# Minibinder design against a DUF4286 family protein

The target is a DUF4286 family protein from unclassified Betaproteobacteria.

Target sequence: MKTRTLLLLRFNIVAEKEDELNKWYDEVHLPSVVACPGFLSGRRFRANTLPTKAKGINVGKVAKYMTLYELESPAAYETKEFQQARGFREFVPFLSDVTLEMYEEIKCIEKEE

Starting binder: HHSRRAERERRRERAAEIARYIFDRANNIKDTQSEDDVISTADLEELAERILRELREQGRVDEDEARLIRYYLRLSFV

Folding the sequences together gives this model.
Amino acid sequence: MKTRTLLLLRFNIVAEKEDELNKWYDEVHLPSVVACPGFLSGRRFRANTLPTKAKGINVGKVAKYMTLYELESPAAYETKEFQQARGFREFVPFLSDVTLEMYEEIKCIEKEE
Amino acid sequence: HHSRRAERERRRERAAEIARYIFDRANNIKDTQSEDDVISTADLEELAERILRELREQGRVDEDEARLIRYYLRLSFV
């Protein structure tokens, strides 16, 4: 069974550039990155609220936006194509709270229906 | 009428432009050197930092600019 590698990006963007960034990201950037060798999918998410009032738990979000890329393996992070497709171009000065993380799948259970 | 605000915006824009230049140059150098389809992110980061250091040594950017350029460079690897 093949295991999955995830590349997870989080960021905030100033309000003045938000719509422009979202349009570029959806129409240009996400397709370009997913087209790279070893990329299986890319999904963009906007932060939602977690309906809990539990204390002593870190219940929050780091950033308003998250992108989740599914990779065949960490090798996808080191291709010529990815090095050219990555990056936020002119939006870079307007970003904040940026995180980039890589995770390896260790267990998967799927509901059969 | 003071233009400190306009000058800070200009410095940010310049730093972002220089960071983009460094990133693109590092990529171009590695792309021309590599025979396979692999370009290490760590090697690109190291080359980009070396290019920035050269600009500092040549007096092309000051310390505050270099700090801002380095920050934008790190974001270019996102």

All structures and changes in binding described here come from computation, and none has been confirmed by experiment.

## 1. N27H, D36F and I39F

In the starting binder, N27 hydrogen-bonds to the target's Q83 backbone and D36 to its K80, while loop residue I39 lies against both and pairs backbones with target E78. The variant is predicted to bind far worse. It has no reliable placement, perhaps because the aromatic rings crowd the closely fitted loop.

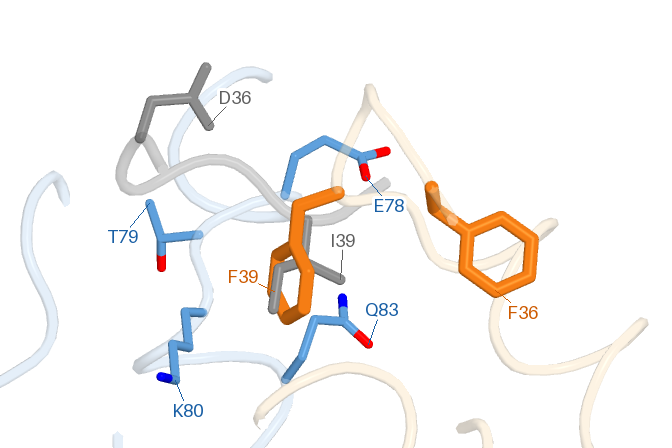
I39F and D36F beside target E78, K80 and Q83, with old side chains gray, new ones orange and target residues blue. These views use one predicted model apiece and draw its polar contacts as dashes; some don't hold up in repeat predictions, and the text doesn't count them.

## 2. N27S, V38F and Y72N

Binder N27 contacts target Q83 and Q84, V38 grazes target E78, and Y72 in helix 3 covers target V92 and P93. The predicted effect is strongly negative, leaving no dependable model of the complex. A small, polar asparagine probably covers that nonpolar patch poorly, though the other changes may contribute.

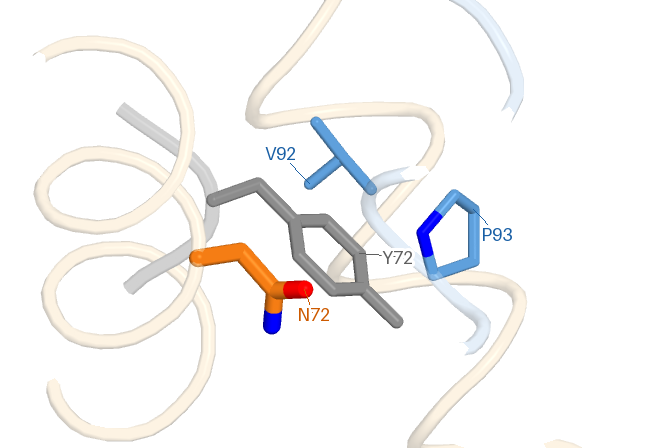
Y72N beside target V92 and P93.

## 3. D36E, D37K and Y71K

The binder's D36 and D37 hydrogen-bond to target K80 through their backbones, and Y71 brushes target L95. Predicted binding is about the same, so the starting design stays. E36 and K71 make little or no contact, while K37 keeps the backbone bond despite the charge reversal. That bond likely needs no particular side chain.

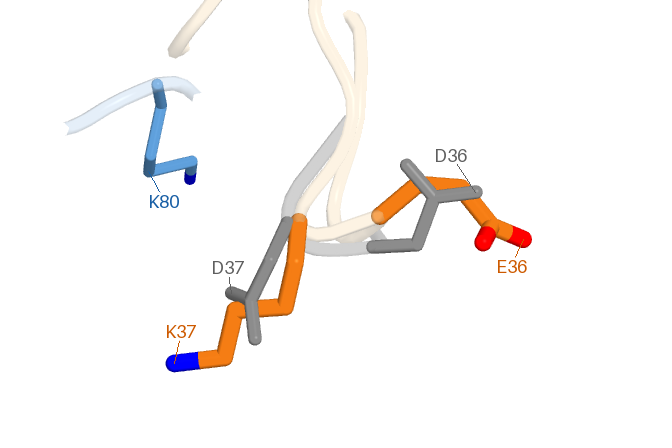
D37K and D36E beside target K80.

## 4. N27S, D36W and T41E

Binder N27 and D36 meet target Q83 and K80. T41, in helix 2, hydrogen-bonds to target E78, Q83, R86 and the Y77 backbone. The calculation heavily disfavors this variant and cannot place it with confidence. A longer, negative glutamate beside target E78 could disrupt the network around threonine.

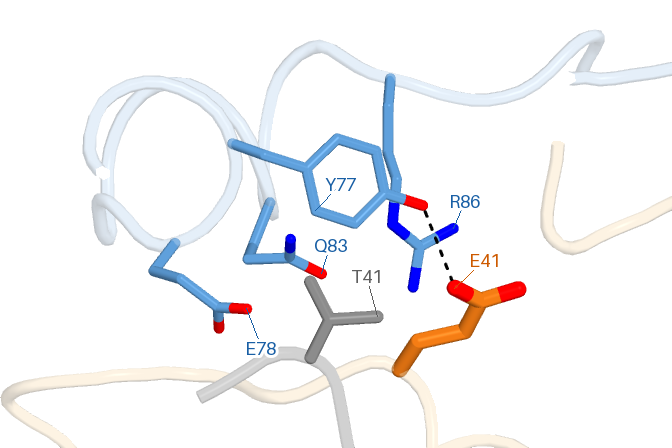
T41E among target Y77, E78, Q83 and R86.

## 5. D31E, D37W and L44A

Binder D31 forms a salt bridge with target K80, D37 pairs with that residue's backbone, and L44 rests against target Q83. These changes are predicted to impair binding severely. With no trustworthy pose, the cause is uncertain, but alanine may leave a gap beside Q83.

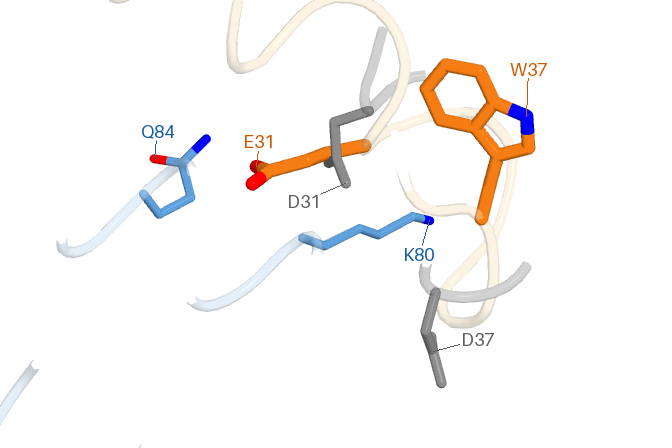
D37W and D31E near target K80 and Q84, with the variant superimposed on the earlier pose.

## 6. D36N, D37E and S40I

In the binder's loop, D36 and D37 make backbone bonds to target K80, and S40 skims target E78 and Q83. The variant is predicted to bind much more weakly, and its position is unresolved. The first two changes are mild, so suspicion falls on isoleucine, which could distort the entry into helix 2.

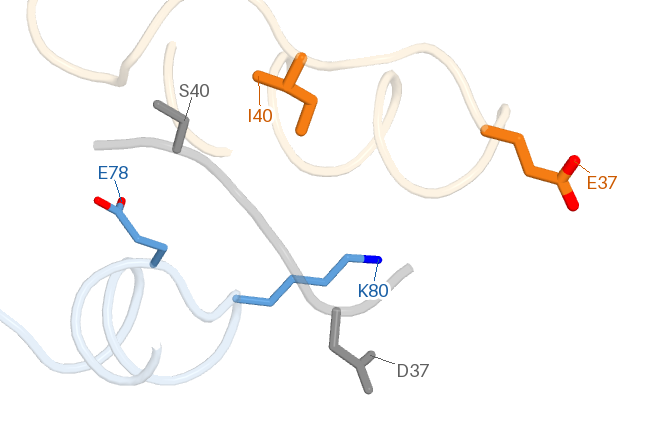
D37E and S40I near target E78 and K80, with the variant superimposed on the earlier pose.

## 7. V38E, L44K and V78F

Binder V38 lies at the edge of target E78, L44 meets target Q83, and the terminal V78 nestles among target L9, F88 and V98. Here the predicted effect is large and negative, with no convincing complex. Phenylalanine may overfill the valine's pocket, and both other changes put charges in place of nonpolar groups.

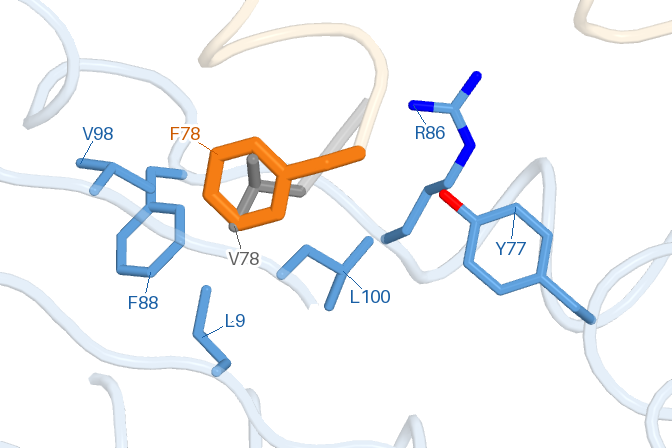
V78F among target L9, F88, V98 and L100.

## 8. R20L, F23Y and N27V

Along binder helix 1, R20 grazes target R89 and E90, F23 leans on target R86, and N27 bonds to the target's Q83 backbone. This variant is predicted to bind better and becomes the best design so far.

Y23 keeps the R86 contact and hydrogen-bonds to Q83, including its backbone, while V27 rests against Q83. L20 lies along R89, which gains a salt bridge to binder D24. Removing a positive charge near R89 and adding a hydroxyl near Q83 may both help, though neither is tested alone.

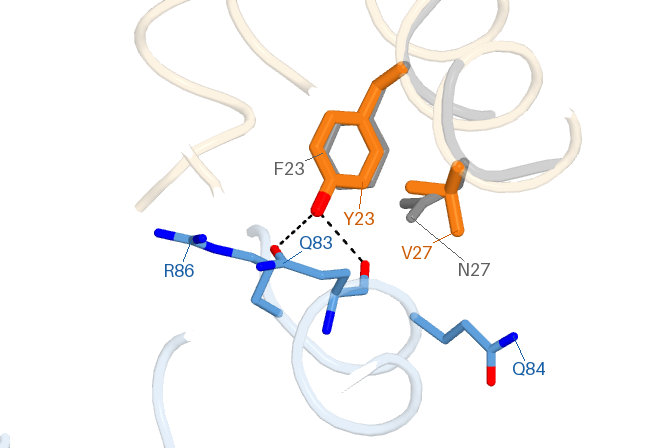
F23Y and N27V beside target Q83, Q84 and R86.

## 9. S40N, L44H and Y72F

Binder S40 lightly contacts target E78 and Q83, L44 sits against Q83, and Y72 covers target V92 and P93. Compared with variant 8, this one is predicted to bind far worse and has no reliable pose. Phenylalanine preserves the ring, so the changes around helix 2 seem likelier causes.

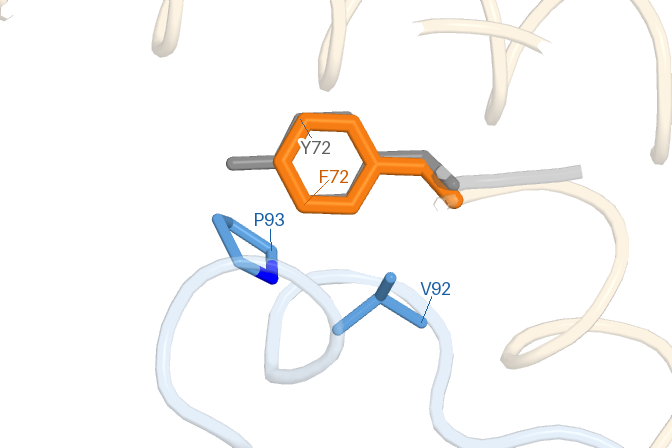
Y72F beside target V92 and P93.

## 10. D24R, L44H and L75K

The binder's D24 pairs with target R89, L44 touches target Q83, and L75 lies against target V92 and V98. The variant is strongly disfavored by the calculation, which settles on no clear arrangement. Arginine would likely repel R89, and lysine would bring a charge onto a hydrophobic surface.

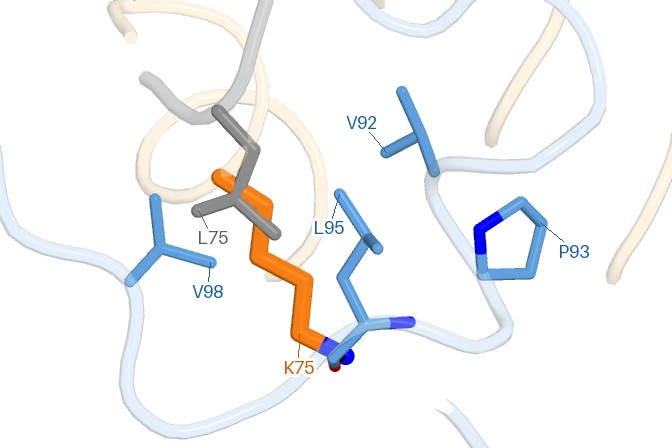
L75K near target V92, P93, L95 and V98.

## 11. A16G, D31M and L75V

Binder A16 rests on target P93, D31 now only brushes target K80 and Q84, and L75 spans target V92 and V98. The changes are predicted to impair binding.

G16 scarcely reaches P93, V75 loses V98, and binder Y23 loses a hydrogen bond to target Q83. These losses apparently outweigh new contacts, including M31 against K80 and Q84.

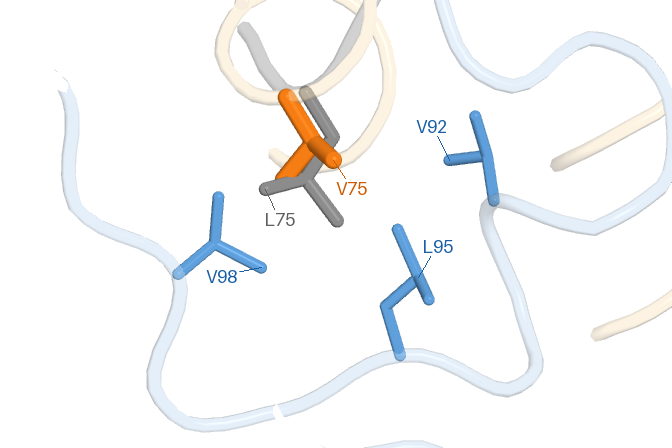
L75V near target V92, L95 and V98.

## 12. V27S, I39E and F77D

Binder V27 and I39 both lie against target Q83, and F77 meets target R86 with its ring and backbone. The variant is predicted to bind much more weakly. No credible pose emerges, plausibly because all these positions give up nonpolar surface, even though aspartate could in principle pair with R86.

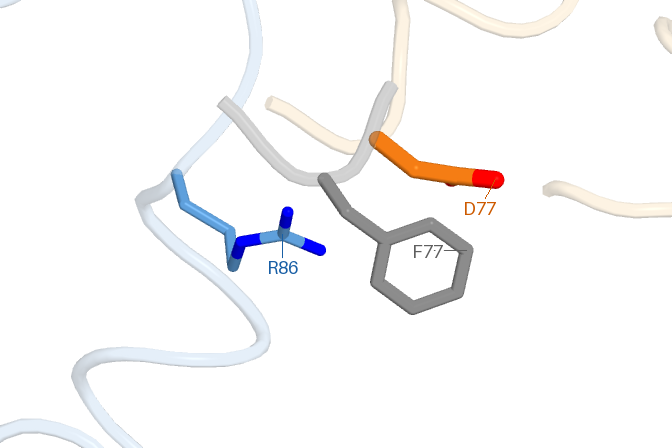
F77D beside target R86.

## 13. S76G, F77Y and V78L

At the binder's tail, S76 skims target R86 and G87, F77 leans on R86, and V78 fills the pocket at target L9, F88 and V98 while pairing backbones with G87. The predicted effect is sharply negative, and the placement becomes uncertain. Glycine may loosen the helix end, or leucine may fit the pocket poorly.

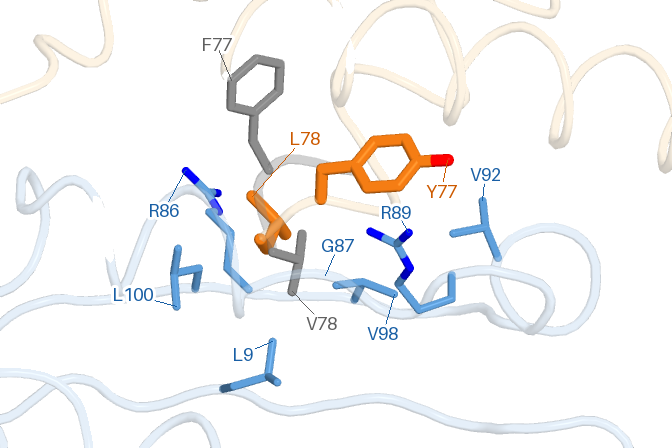
V78L and F77Y near target L9, R86, G87 and V98.

## 14. A16Y, T41W and V78T

Binder A16 touches target P93, T41 bonds to target Y77, E78, Q83 and R86, and V78 occupies the hydrophobic pocket. This combination is predicted to bind far worse, with no dependable structure. The large rings probably lack room, and threonine brings a hydroxyl into nonpolar surroundings.

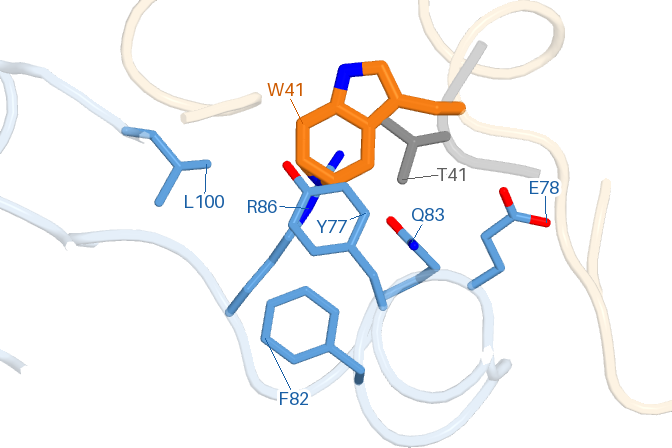
T41W among target Y77, E78, Q83 and R86.

## 15. D24N, L75M and V78I

Binder D24 pairs with target R89, L75 contacts target V92 and V98, and V78 sits in the pocket, bonded to the target's G87 backbone. The calculation strongly disfavors the variant.

N24 loses the salt bridge, M75 shifts to target L95, and I78 keeps the pocket contacts without the G87 bond. Charge and exact shape both appear to matter, even in conservative changes.

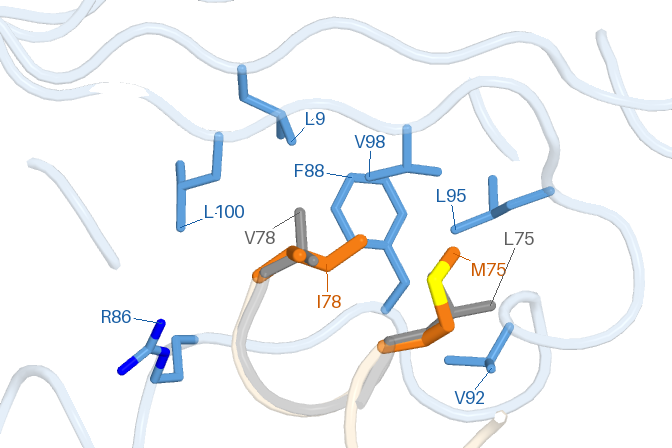
V78I and L75M near target L9, F88, V92, L95 and V98.

## 16. E13I, D37G and S76Q

Binder E13 grazes target F94, and S76 grazes target R86 and G87. D37 makes a backbone bond and a salt bridge with target K80, but lies near the like-charged target E81. The variant is predicted to bind more tightly and replaces variant 8 as the best design so far.

I13 covers target P93 and F94, while Q76 bonds to the target's R89 backbone and rests against its V92. G37 keeps the backbone bond, shedding both the salt bridge and the likely repulsion. Any of these could account for the gain.

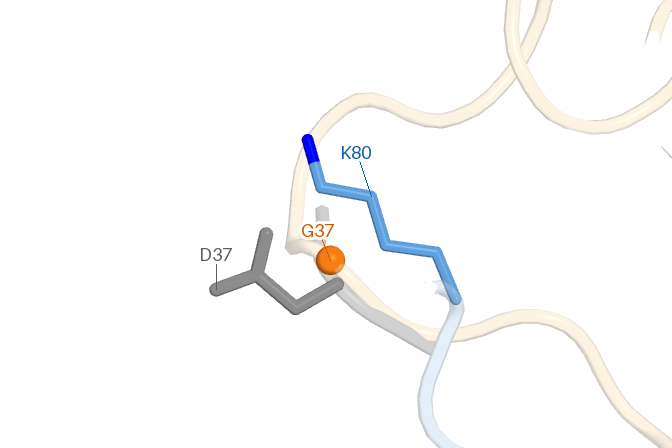
D37G beside target K80.

## 17. L44M, Y72W and V78K

Binder L44 meets target Q83, Y72 covers target V92 and P93, and V78 fills the pocket. Relative to variant 16, these changes are predicted to impair binding greatly.

M44 and W72 keep the same partners, but K78 leaves target L9 and F88 for V98 and L100, and binder F77 no longer lies against target R86. The lysine probably unsettles the tail by leaving the pocket unfilled.

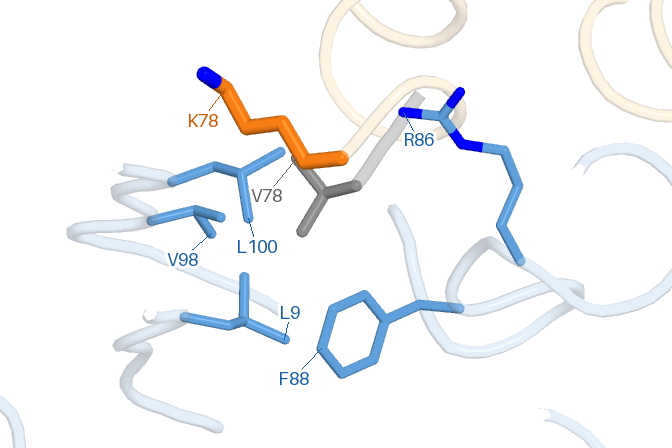
V78K near target L9, R86, F88, V98 and L100.

## 18. S40E, Y72K and Q76E

Binder S40 skims target E78 and Q83, Y72 lies over target V92 and P93, and Q76 bonds to the target's R89 backbone. The variant is predicted to bind far more weakly.

E40 stays peripheral, K72 hardly reaches the nonpolar patch, and E76 loses the bond, presumably because glutamate lacks the amide's hydrogen-bond donor. Binder I13 also slips off target F94.

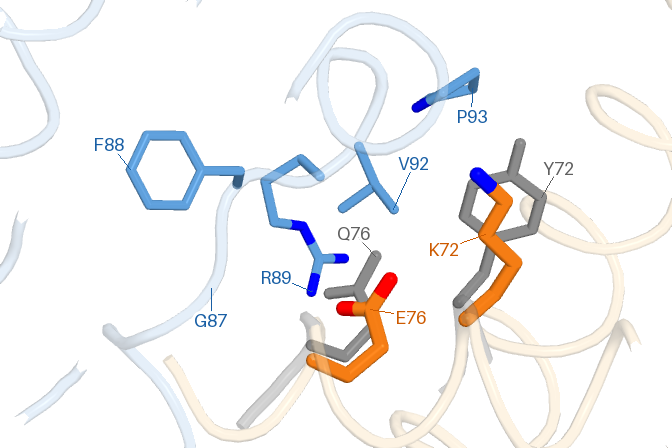
Q76E and Y72K near target G87, R89, V92 and P93.

## 19. T41Y, L75W and Q76Y

Binder T41 holds the polar network around target E78, L75 contacts target V92 and V98, and Q76 bonds to target R89. The predicted effect is strongly negative.

Y41 retains only contact with target Y77, and Y76 loses the R89 bond. W75 keeps its partners, but binder F77 leaves target R86 and binder V78 leaves target F88. Added bulk seems a poor substitute for well-placed hydrogen bonds.

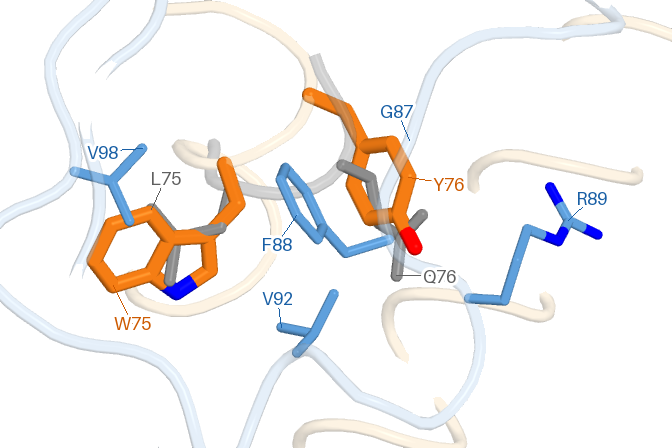
Q76Y and L75W near target G87, R89, V92 and V98.

## The final design

Variant 16 is the best overall, carrying E13I, R20L, F23Y, N27V, D37G and S76Q. It is predicted to bind far better than the starting design, with a confidently modelled interface.

Final binder: HHSRRAERERRRIRAAEIALYIYDRAVNIKDTQSEDGVISTADLEELAERILRELREQGRVDEDEARLIRYYLRLQFV

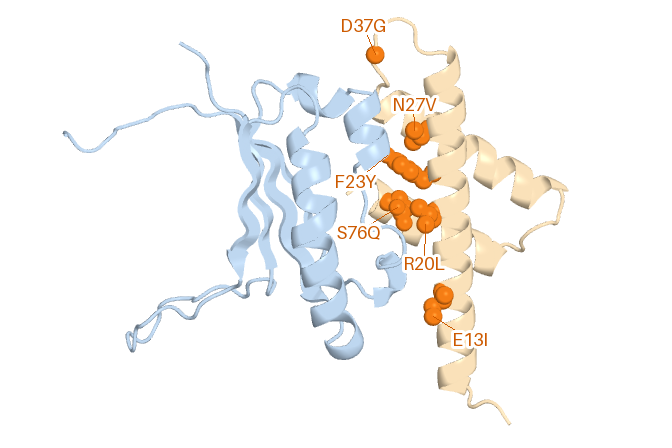
The final complex, with the target pale blue, the binder pale orange and the changed side chains as orange spheres.

## What this target wants from a binder

Because changes always come in groups, preferences at single positions are inferences. Along target Y77 to R86, the predictions favor a binder loop that bonds through its backbone at G37 and I39, followed by a small hydroxyl side chain at T41. Binder Y23 supplies hydrogen bonds to target Q83, with nonpolar V27, I39 and L44 around it and the F77 ring against target R86. At target R89, they favor binder L20 alongside, acidic D24 as a partner, and the Q76 amide reaching the backbone.

The target's hydrophobic surface, including V92, P93, F94 and V98, is best covered in these models by binder I13, A16, Y72 and L75. Valine at binder position 78 suits the pocket of target L9, F88 and V98, and every variant replacing it is strongly disfavored.

The predictions argue against large side chains at binder position 41, charges at 72, 75 or 78, loss of the acid at 24, and trimming the side chains that cover the hydrophobic surface.